# Fitting a minibinder to a cupin sheet

How does a small protein cover a surface where aromatic and aliphatic side chains lie beside charged groups and the backbone of a β-strand? This is the problem posed by the target, a Cupin type-1 domain-containing protein. The starting binder, 79 residues long, meets it with a strand and two helices. All structures here are models, and every verdict on binding is a prediction drawn from them, not a measurement.

Target sequence: MFSAALVTVQPGAMRELHWHTTSDEWNFFLQGSARMTIFKAPSSSRTFDYTAGDVGYIEAAECHYIENTGTEDVIFLEVLQAPKFSDISVSQWLALTPRQVVKDTLHLPDSVLDKLPRDKTLIKPGNKNMTAIADGAGESSTAAAGAGKA

Starting binder: EEERFRFTFYVEDEDDGVKEVVLSPKELERLLREAMRMMDAQEEARRRSGGGNRKKTRKKLRAMRQFRRILKAMLKELQ

Predicted structure:
């Protein structure tokens, strides 16, 4: 059983941090330039760059985002080997967690936390001014496929 | 029993700059065949280059090979 969606990410936007609990995810990039960081247990991450014709693979439960790093729309085919019903976004996860637990974890003021969306939003605007910050958000090394230049 | 493919229509708020559209079986078949053509073209281009450069990483090539199997399985289910 498969489910599939066509995802379009405009320049300056990103598909927010999220994960799928029950299935691996395949992404086939049809257009644009994208960056994805995949977080793996126990405490590692890897960042990959993608263009048309590239394949991204994300194991179940691995949190990730997909950011448009170019000037044209990023378009990719998203395929799950199961019904798509277990998407959990980080913003929704935090918004639905008791506030004191979130504050104790992140050390953020209520004014910031009050802005977390309680309804699911698949995709959030990216911060164009955070390109350098996005490179430093985790291990931004290009140790894996699709990221290095040879 | 159940649907071989679940298609749920999600349309994000345009202010977010991103749109996700769950595909109909016909649209999915079209896109899967396009993806297959693109993968074939990339493989042909790699063969024509004669392997003069270091090929892409083993992980990327393995993912492409695995995804081609996924594409074939999905196309079979859509028939």
């Amino acid at each position: 059983m498969f489910s599939a969606a066509l995802v379009t990410v405009q320049p300056g936007a990103m598909r927010e941090l999220h994960w799928h609990t029950t299935s691996d995810e395949w992404n086939f990039f049809l257009q644009g330039s994208a960056r994805m960081t995949i977080f793996k247990a126990p405490s590692s991450s890897r960042t990959f760059d993608y263009t048309a014709g590239d394949v991204g693979y994300i194991e179940a439960a691995e949190c990730h985002y997909i950011e448009n790093t170019g000037t044209e729309d990023v378009i990719f085919l998203e395929v799950l080997q199961a019904p798509k019903f277990s998407d959990i976004s980080v913003s929704q996860w935090l918004a639905l967690t008791p506030r004191q637990v979130v504050k104790d974890t992140l050390h953020l003021p209520d004014s910031v936390l009050d802005k977390l969306p309680r309804d699911k939003t698949l995709i959030k605007p990216g911060n164009k001014n955070m390109t350098a910050i996005a490179d430093g958000a985790g291990e931004s090394s290009t140790a894996a496929a699709g990221a290095g230049k040879a | 029993e159940e649907e071989r493919f679940r298609f749920t229509f999600y349309v994000e708020d345009e202010d977010d700059g991103v749109k996700e559209v769950v595909l109909s079986p016909k649209e999915l078949e079209r896109l899967l065949r396009e993806a297959m053509r693109m993968m074939d073209a990339q493989e042909e281009a790699r063969r024509r280059s004669g392997g003069g450069n270091r090929k892409k990483t083993r992980k990327k090539l393995r993912a492409m090979r695995q995804f081609r199997r996924i594409l074939k399985a999905m196309l079979k289910e859509l028939q």

Each trial alters the template, the best design so far. Residues belong to the binder unless marked as the target's.

## Trial 1

Leu23 makes a backbone hydrogen bond with target Ala4 and touches target Ala5 and Leu6. Leu31 also meets target Leu6, and Ile70 lies against target Phe2 and Trp26. Would you expect L23P+L31I+I70L to loosen the binder's hold?

No, the predicted hold tightens, and this becomes the template. Pro23, lacking an amide hydrogen, keeps only the contact with target Ala5. However, Ile31 and Leu28 gain target Leu77, and Leu70 meets target Trp26, Val79 and Gln81. Broader nonpolar packing may outweigh the lost bond, though no single substitution can be credited.

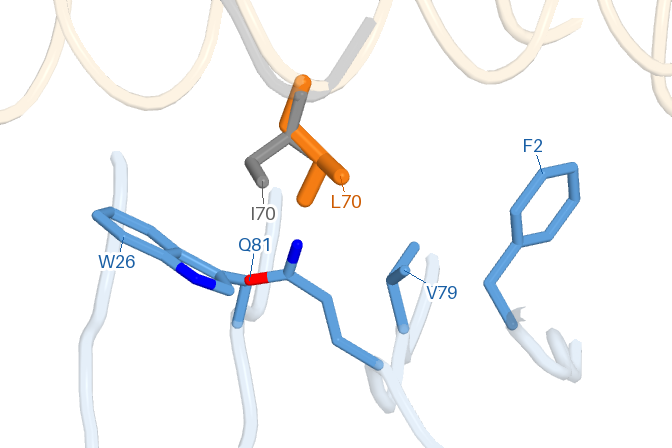
I70L near target Phe2, Trp26, Val79 and Gln81, with the old side chain gray, the new one orange and target residues blue. Only one of the repeated predictions is pictured each time, with dashes for its possible hydrogen bonds; the text goes by what most predictions agree on, which may be fewer bonds.

## Trial 2

Arg4 grazes target Phe2 and Ser3, Lys19 pairs backbones with target Thr8, and Pro23 rests on target Ala5. Does R4V+K19R+P23M bring a gain in affinity?

No, predicted affinity falls, and the template stays. Val4 only brushes target Met1, Arg19 and Met23 have no lasting contact, and the strand slips from target Val7, Val9 and Gln10. Proline's rigidity may have helped position that strand.

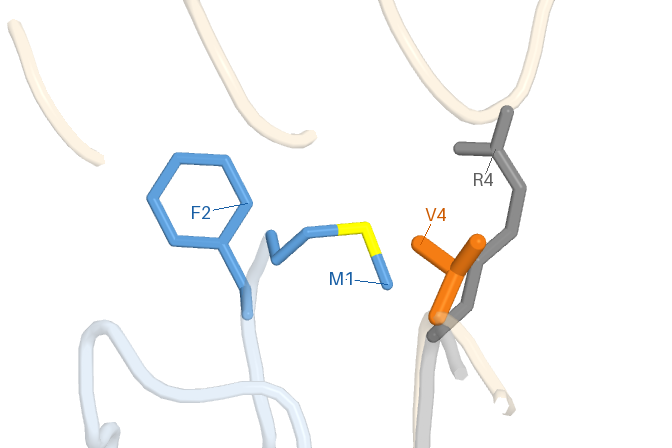
R4V beside target Met1 and Phe2.

## Trial 3

Leu32 skims target Leu77, and Lys59 sits near the like charge of target Arg46. Phe67 covers target Trp26, Phe28 and Val55, while Leu70 meets target Trp26, Val79 and Gln81. Does L32F+K59E+F67L+L70Y reduce the binder's hold?

Yes, the modelled hold is greatly reduced, and the set is dropped. Phe32 reaches target Ala4 and Leu77, but Leu28 loses both. Glu59 finds no partner, Leu67 trades target Val55 for Val79, and Tyr70 meets target Phe2 and Trp26. Reshaping several nonpolar side chains together probably spoils their fit.

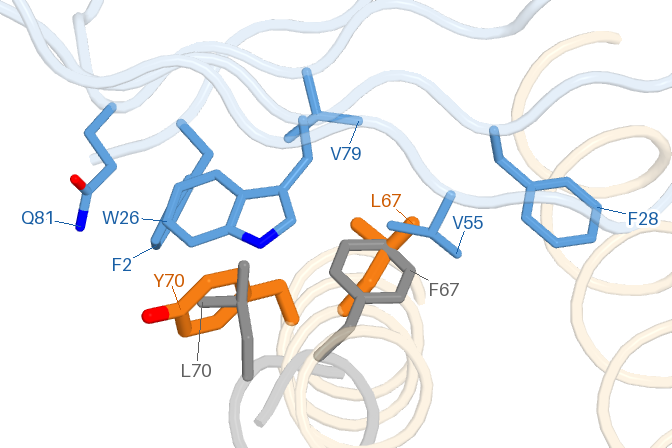
F67L+L70Y among target Phe2, Trp26, Phe28, Val55 and Val79.

## Trial 4

Consider D15R, at a strand position with no stable contact to the target. Does it raise, lower or preserve binding?

It raises predicted binding and joins the template. Arg15 has no stable partner either, so direct contacts do not explain the gain.

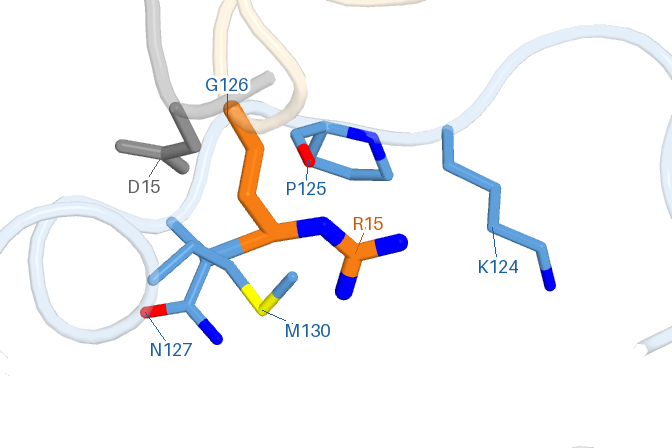
D15R with target Lys124, Pro125, Gly126, Asn127 and Met130.

## Trial 5

Ala35, in the first helix, faces target Phe28. In the second, Met74 touches target Phe2 and Val79, and Glu77 grazes target Met1 and Phe2. Would A35L+M74Y+E77L be a step backward?

Yes, computed binding worsens sharply, and the template stands. The binder adopts a different pose, with Leu35 on target Phe28 and Leu77, while its own Tyr74 and Leu77 are disengaged. Extra bulk at 35 or 74 may prevent the helices from seating as before.

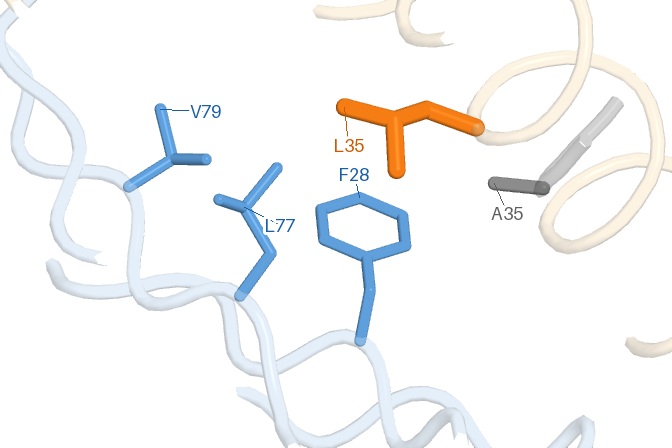
A35L near target Phe28, Leu77 and Val79.

## Trial 6

Met39, a helical turn beyond Ala35, also lies against target Phe28. Would you expect M39A to loosen the hold?

Yes, the predicted hold loosens greatly, so Met39 stays. Alanine no longer reaches the target, and the binder shifts. Methionine's long, flexible side chain appears to supply important cover for the aromatic ring.

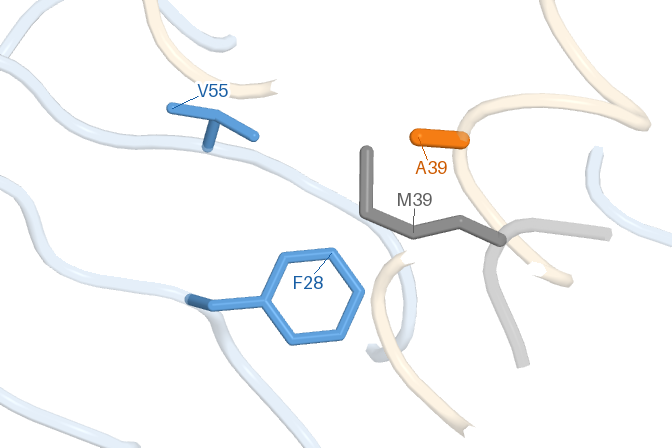
M39A beside target Phe28 and Val55.

## Trial 7

Phe67, in the second helix, nestles among target Trp26, Phe28 and Val55. Is F67Y a gain-of-affinity substitution?

No, predicted affinity drops steeply, and Phe67 is retained. Tyrosine keeps those neighbors and adds target Asn27 as the pose shifts. Its hydroxyl probably crowds the site or is buried without a compensating hydrogen bond.

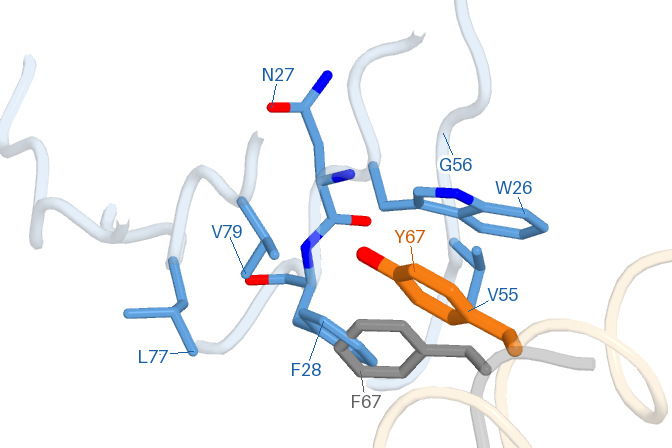
F67Y among target Trp26, Asn27, Phe28 and Val55.

## Trial 8

Arg4 has no lasting contact, and Val21 pairs backbones with target Leu6. Gln42 touches target Gly53, and Leu70 now meets target Phe2 and Trp26. Does R4V+V21T+Q42K+L70I weaken the hold?

No, the modelled hold becomes firmer, giving a new template. Val4 forms a backbone hydrogen bond with target Phe2. Lys42 adds hydrogen bonds to target Thr51 and the backbone of target Ala52, plus a salt bridge to target Asp54. Thr21 and Ile70 keep their predecessors' contacts. The new polar links plausibly account for the gain, although the substitutions are not tested separately.

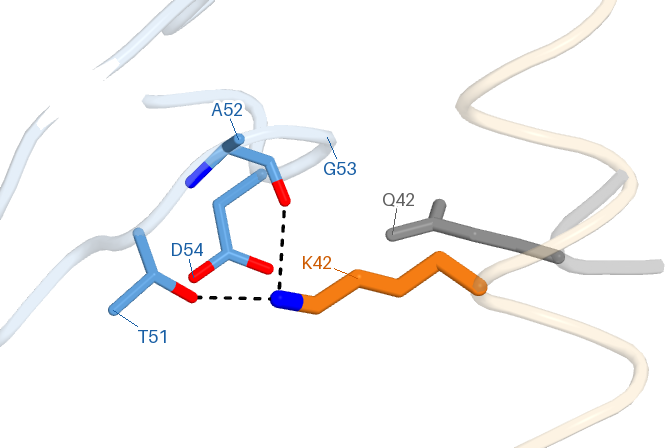
Q42K beside target Thr51, Ala52, Gly53 and Asp54.

## Trial 9

Thr8 has no settled partner, Asp16 skims target Ala13, and Ala63 touches target Val55. Consider T8G+D16G+A63L. Does it raise, lower or preserve binding?

It roughly preserves predicted binding and is not adopted. The glycines make only glancing contact, and Leu63 reaches target Trp26 and Tyr57. Losses elsewhere, including the hydrogen bond from Lys56 to target Thr47, may offset that packing.

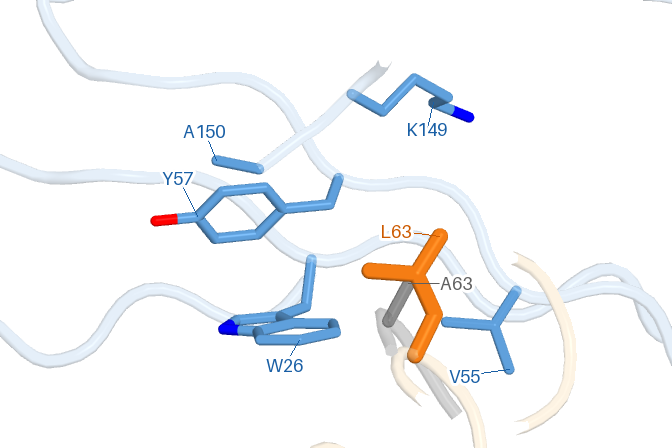
A63L near target Trp26, Val55 and Tyr57.

## Trial 10

Pro23 rests on target Ala5, and Ala35 on target Phe28. Lys60 bonds to the backbone of target Asp49, lies along target Tyr50 and pairs charges with target Asp54. Would P23S+A35V+K60R be a step backward?

Yes, computed binding worsens, so the template remains. Val35 still meets target Phe28, but Ser23 and Arg60 disengage, and the strand loses its backbone bonds to target Thr8 and Gln10. As in trial 2, strand slippage accompanies the removal of proline, though losing the Lys60 network could matter as much.

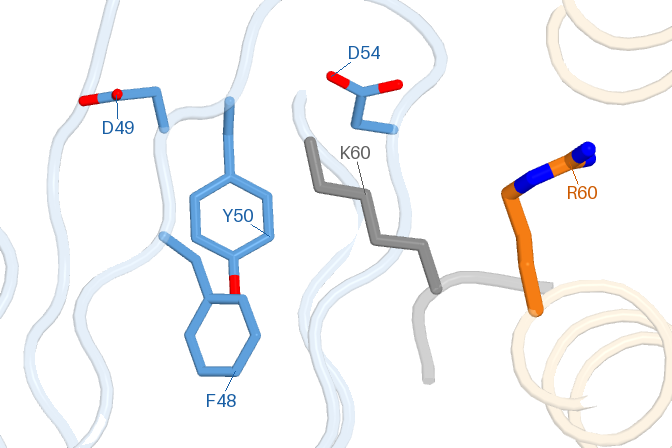
K60R near target Phe48, Asp49, Tyr50 and Asp54.

## Trial 11

Ala35 sets its methyl group against target Phe28. Would you expect A35N to loosen the hold?

Yes, the predicted hold is far weaker, and Ala35 stays. No reliable bound arrangement emerges, so new contacts cannot be read. A larger, polar amide probably fits poorly so close to the ring.

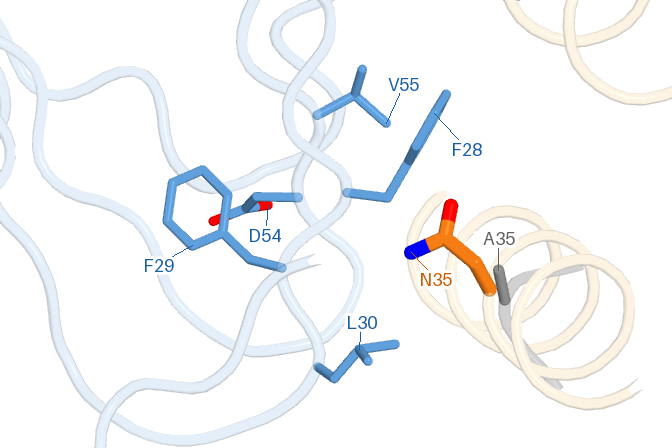
A35N with target Phe28, Phe29, Leu30, Asp54 and Val55.

## Trial 12

Lys19 hydrogen-bonds to target Thr8, backbone to backbone. Is K19R a gain-of-affinity substitution?

No, predicted affinity is essentially unchanged, and the template stays. Arg19 keeps the bond, which does not involve its side chain. This suggests that the loss in trial 2 is not due to K19R alone.

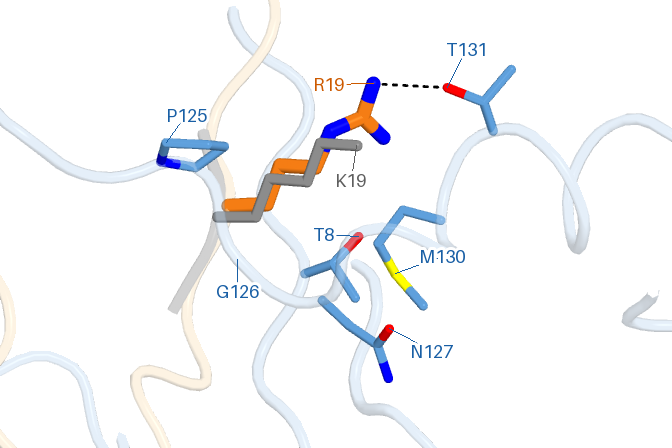
K19R with target Thr8, Pro125, Asn127 and Met130.

## Trial 13

Phe67 now contacts target Trp26, Phe28, Val55 and Val79. Does F67L on its own reduce the hold?

Yes, the modelled hold is reduced, so Phe67 remains. Leucine touches the same residues, but the binder shifts, parting Leu28 from target Leu77 and Ile31 from target Leu30. With tyrosine also disfavored, the site seems to prefer a full ring with no polar tip.

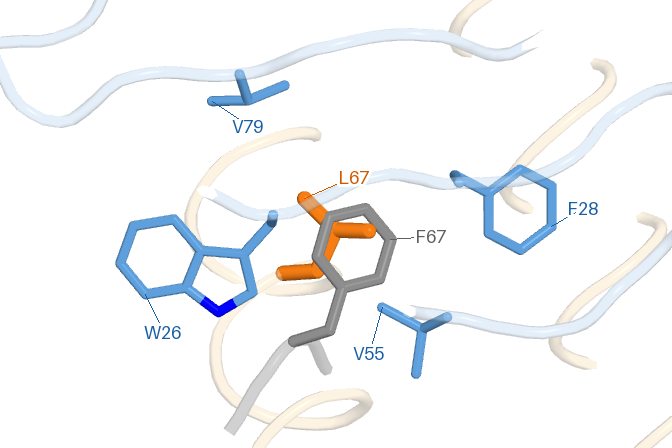
F67L among target Trp26, Phe28, Val55 and Val79.

## Trial 14

The binder's Arg46, in the first helix, makes no persistent contact. Consider R46Y. Does it raise, lower or preserve binding?

It leaves predicted binding about level and is not kept. Tyr46 touches and hydrogen-bonds to target Asp54, while Lys42 loses its salt bridge there. One interaction apparently replaces another.

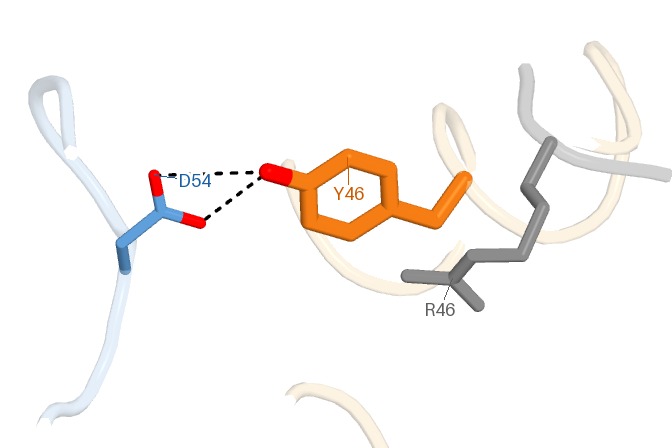
R46Y beside target Asp54.

## Trial 15

Glu2 is unengaged, and Glu3 brushes target Met1. Met39 covers target Phe28, while Lys56 bonds to the backbone of target Thr47 and touches target Phe48. Would E2A+E3K+M39H+K56F be a step backward?

Yes, computed binding is much worse, and the set is discarded. Contacts at 2 and 3 are unchanged, but Phe56 disengages. His39 bonds to the backbone of target Gly53, and both it and Met38 leave target Phe28. Uncovering that ring is a likely contributor, in line with trial 6.

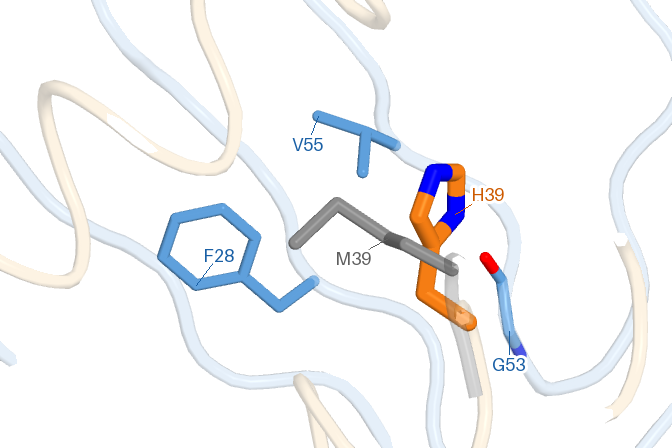
M39H near target Phe28, Gly53 and Val55.

## Trial 16

Ala63, in the second helix, touches target Val55. Would you expect A63L alone to loosen the hold?

No, the predicted hold is about the same, and Ala63 stays. Leu63 again reaches target Trp26 and Tyr57, while Lys56 loses target Thr47 and Phe48. Gains and losses along the helix seem to cancel.

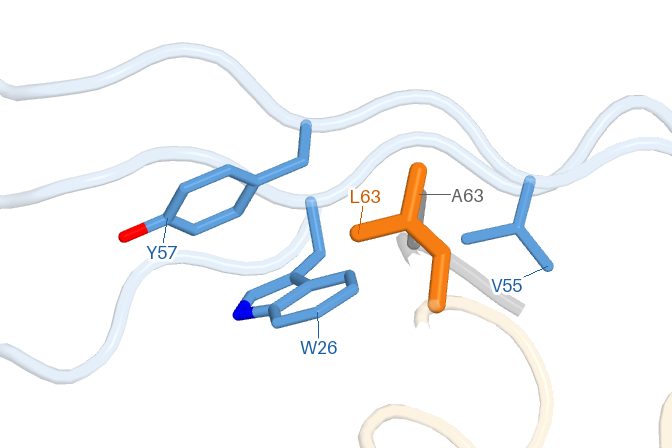
A63L beside target Trp26, Val55 and Tyr57.

## Trial 17

Arg33, in the first helix, has no regular partner on the target. Is R33E a gain-of-affinity substitution?

No, predicted affinity hardly moves, and the template is kept. Glu33 is likewise unengaged, probably too distant for the reversed charge to matter.

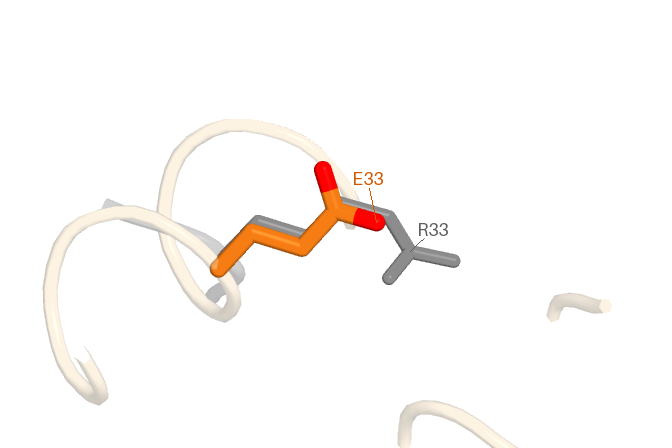
R33E, with no target residue close enough to draw.

## What the target asks of a binder

The best design is the template from trial 8, which carries R4V+D15R+V21T+L23P+L31I+Q42K, with position 70 back at isoleucine. Its interface is modelled with confidence, and it is predicted to bind far better than the starting binder.

Final binder: EEEVFRFTFYVEDERDGVKETVPSPKELERILREAMRMMDAKEEARRRSGGGNRKKTRKKLRAMRQFRRILKAMLKELQ

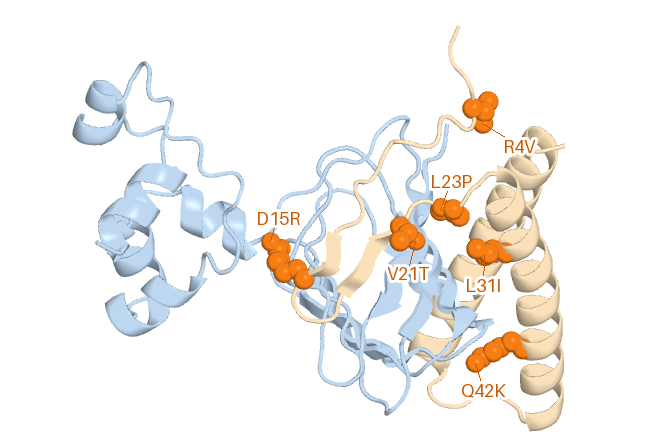
The final complex, with the target pale blue, the binder pale orange and side chains that differ from the start as orange spheres.

The predictions favor close nonpolar cover of target Trp26, Phe28, Val55 and Val79: small alanine at 35, long methionine at 39 and phenylalanine at 67, supported by Met38, Ile70 and Met74. At the rim, the favored design has Lys42 and Lys60 paired with target Asp54, and Lys56 bonded to target Thr47, although none is tested alone. It also keeps backbone pairing from positions 17, 19 and 21 to target Gln10, Thr8 and Leu6, perhaps steadied by Pro23. Arginine is preferred to aspartate at 15 for reasons the contacts do not reveal.

The predictions disfavor a polar amide at 35, a short side chain at 39, and either an added hydroxyl or loss of the ring at 67. Larger or aromatic side chains that gain one contact while displacing another, as at 63 and 46, bring no expected benefit.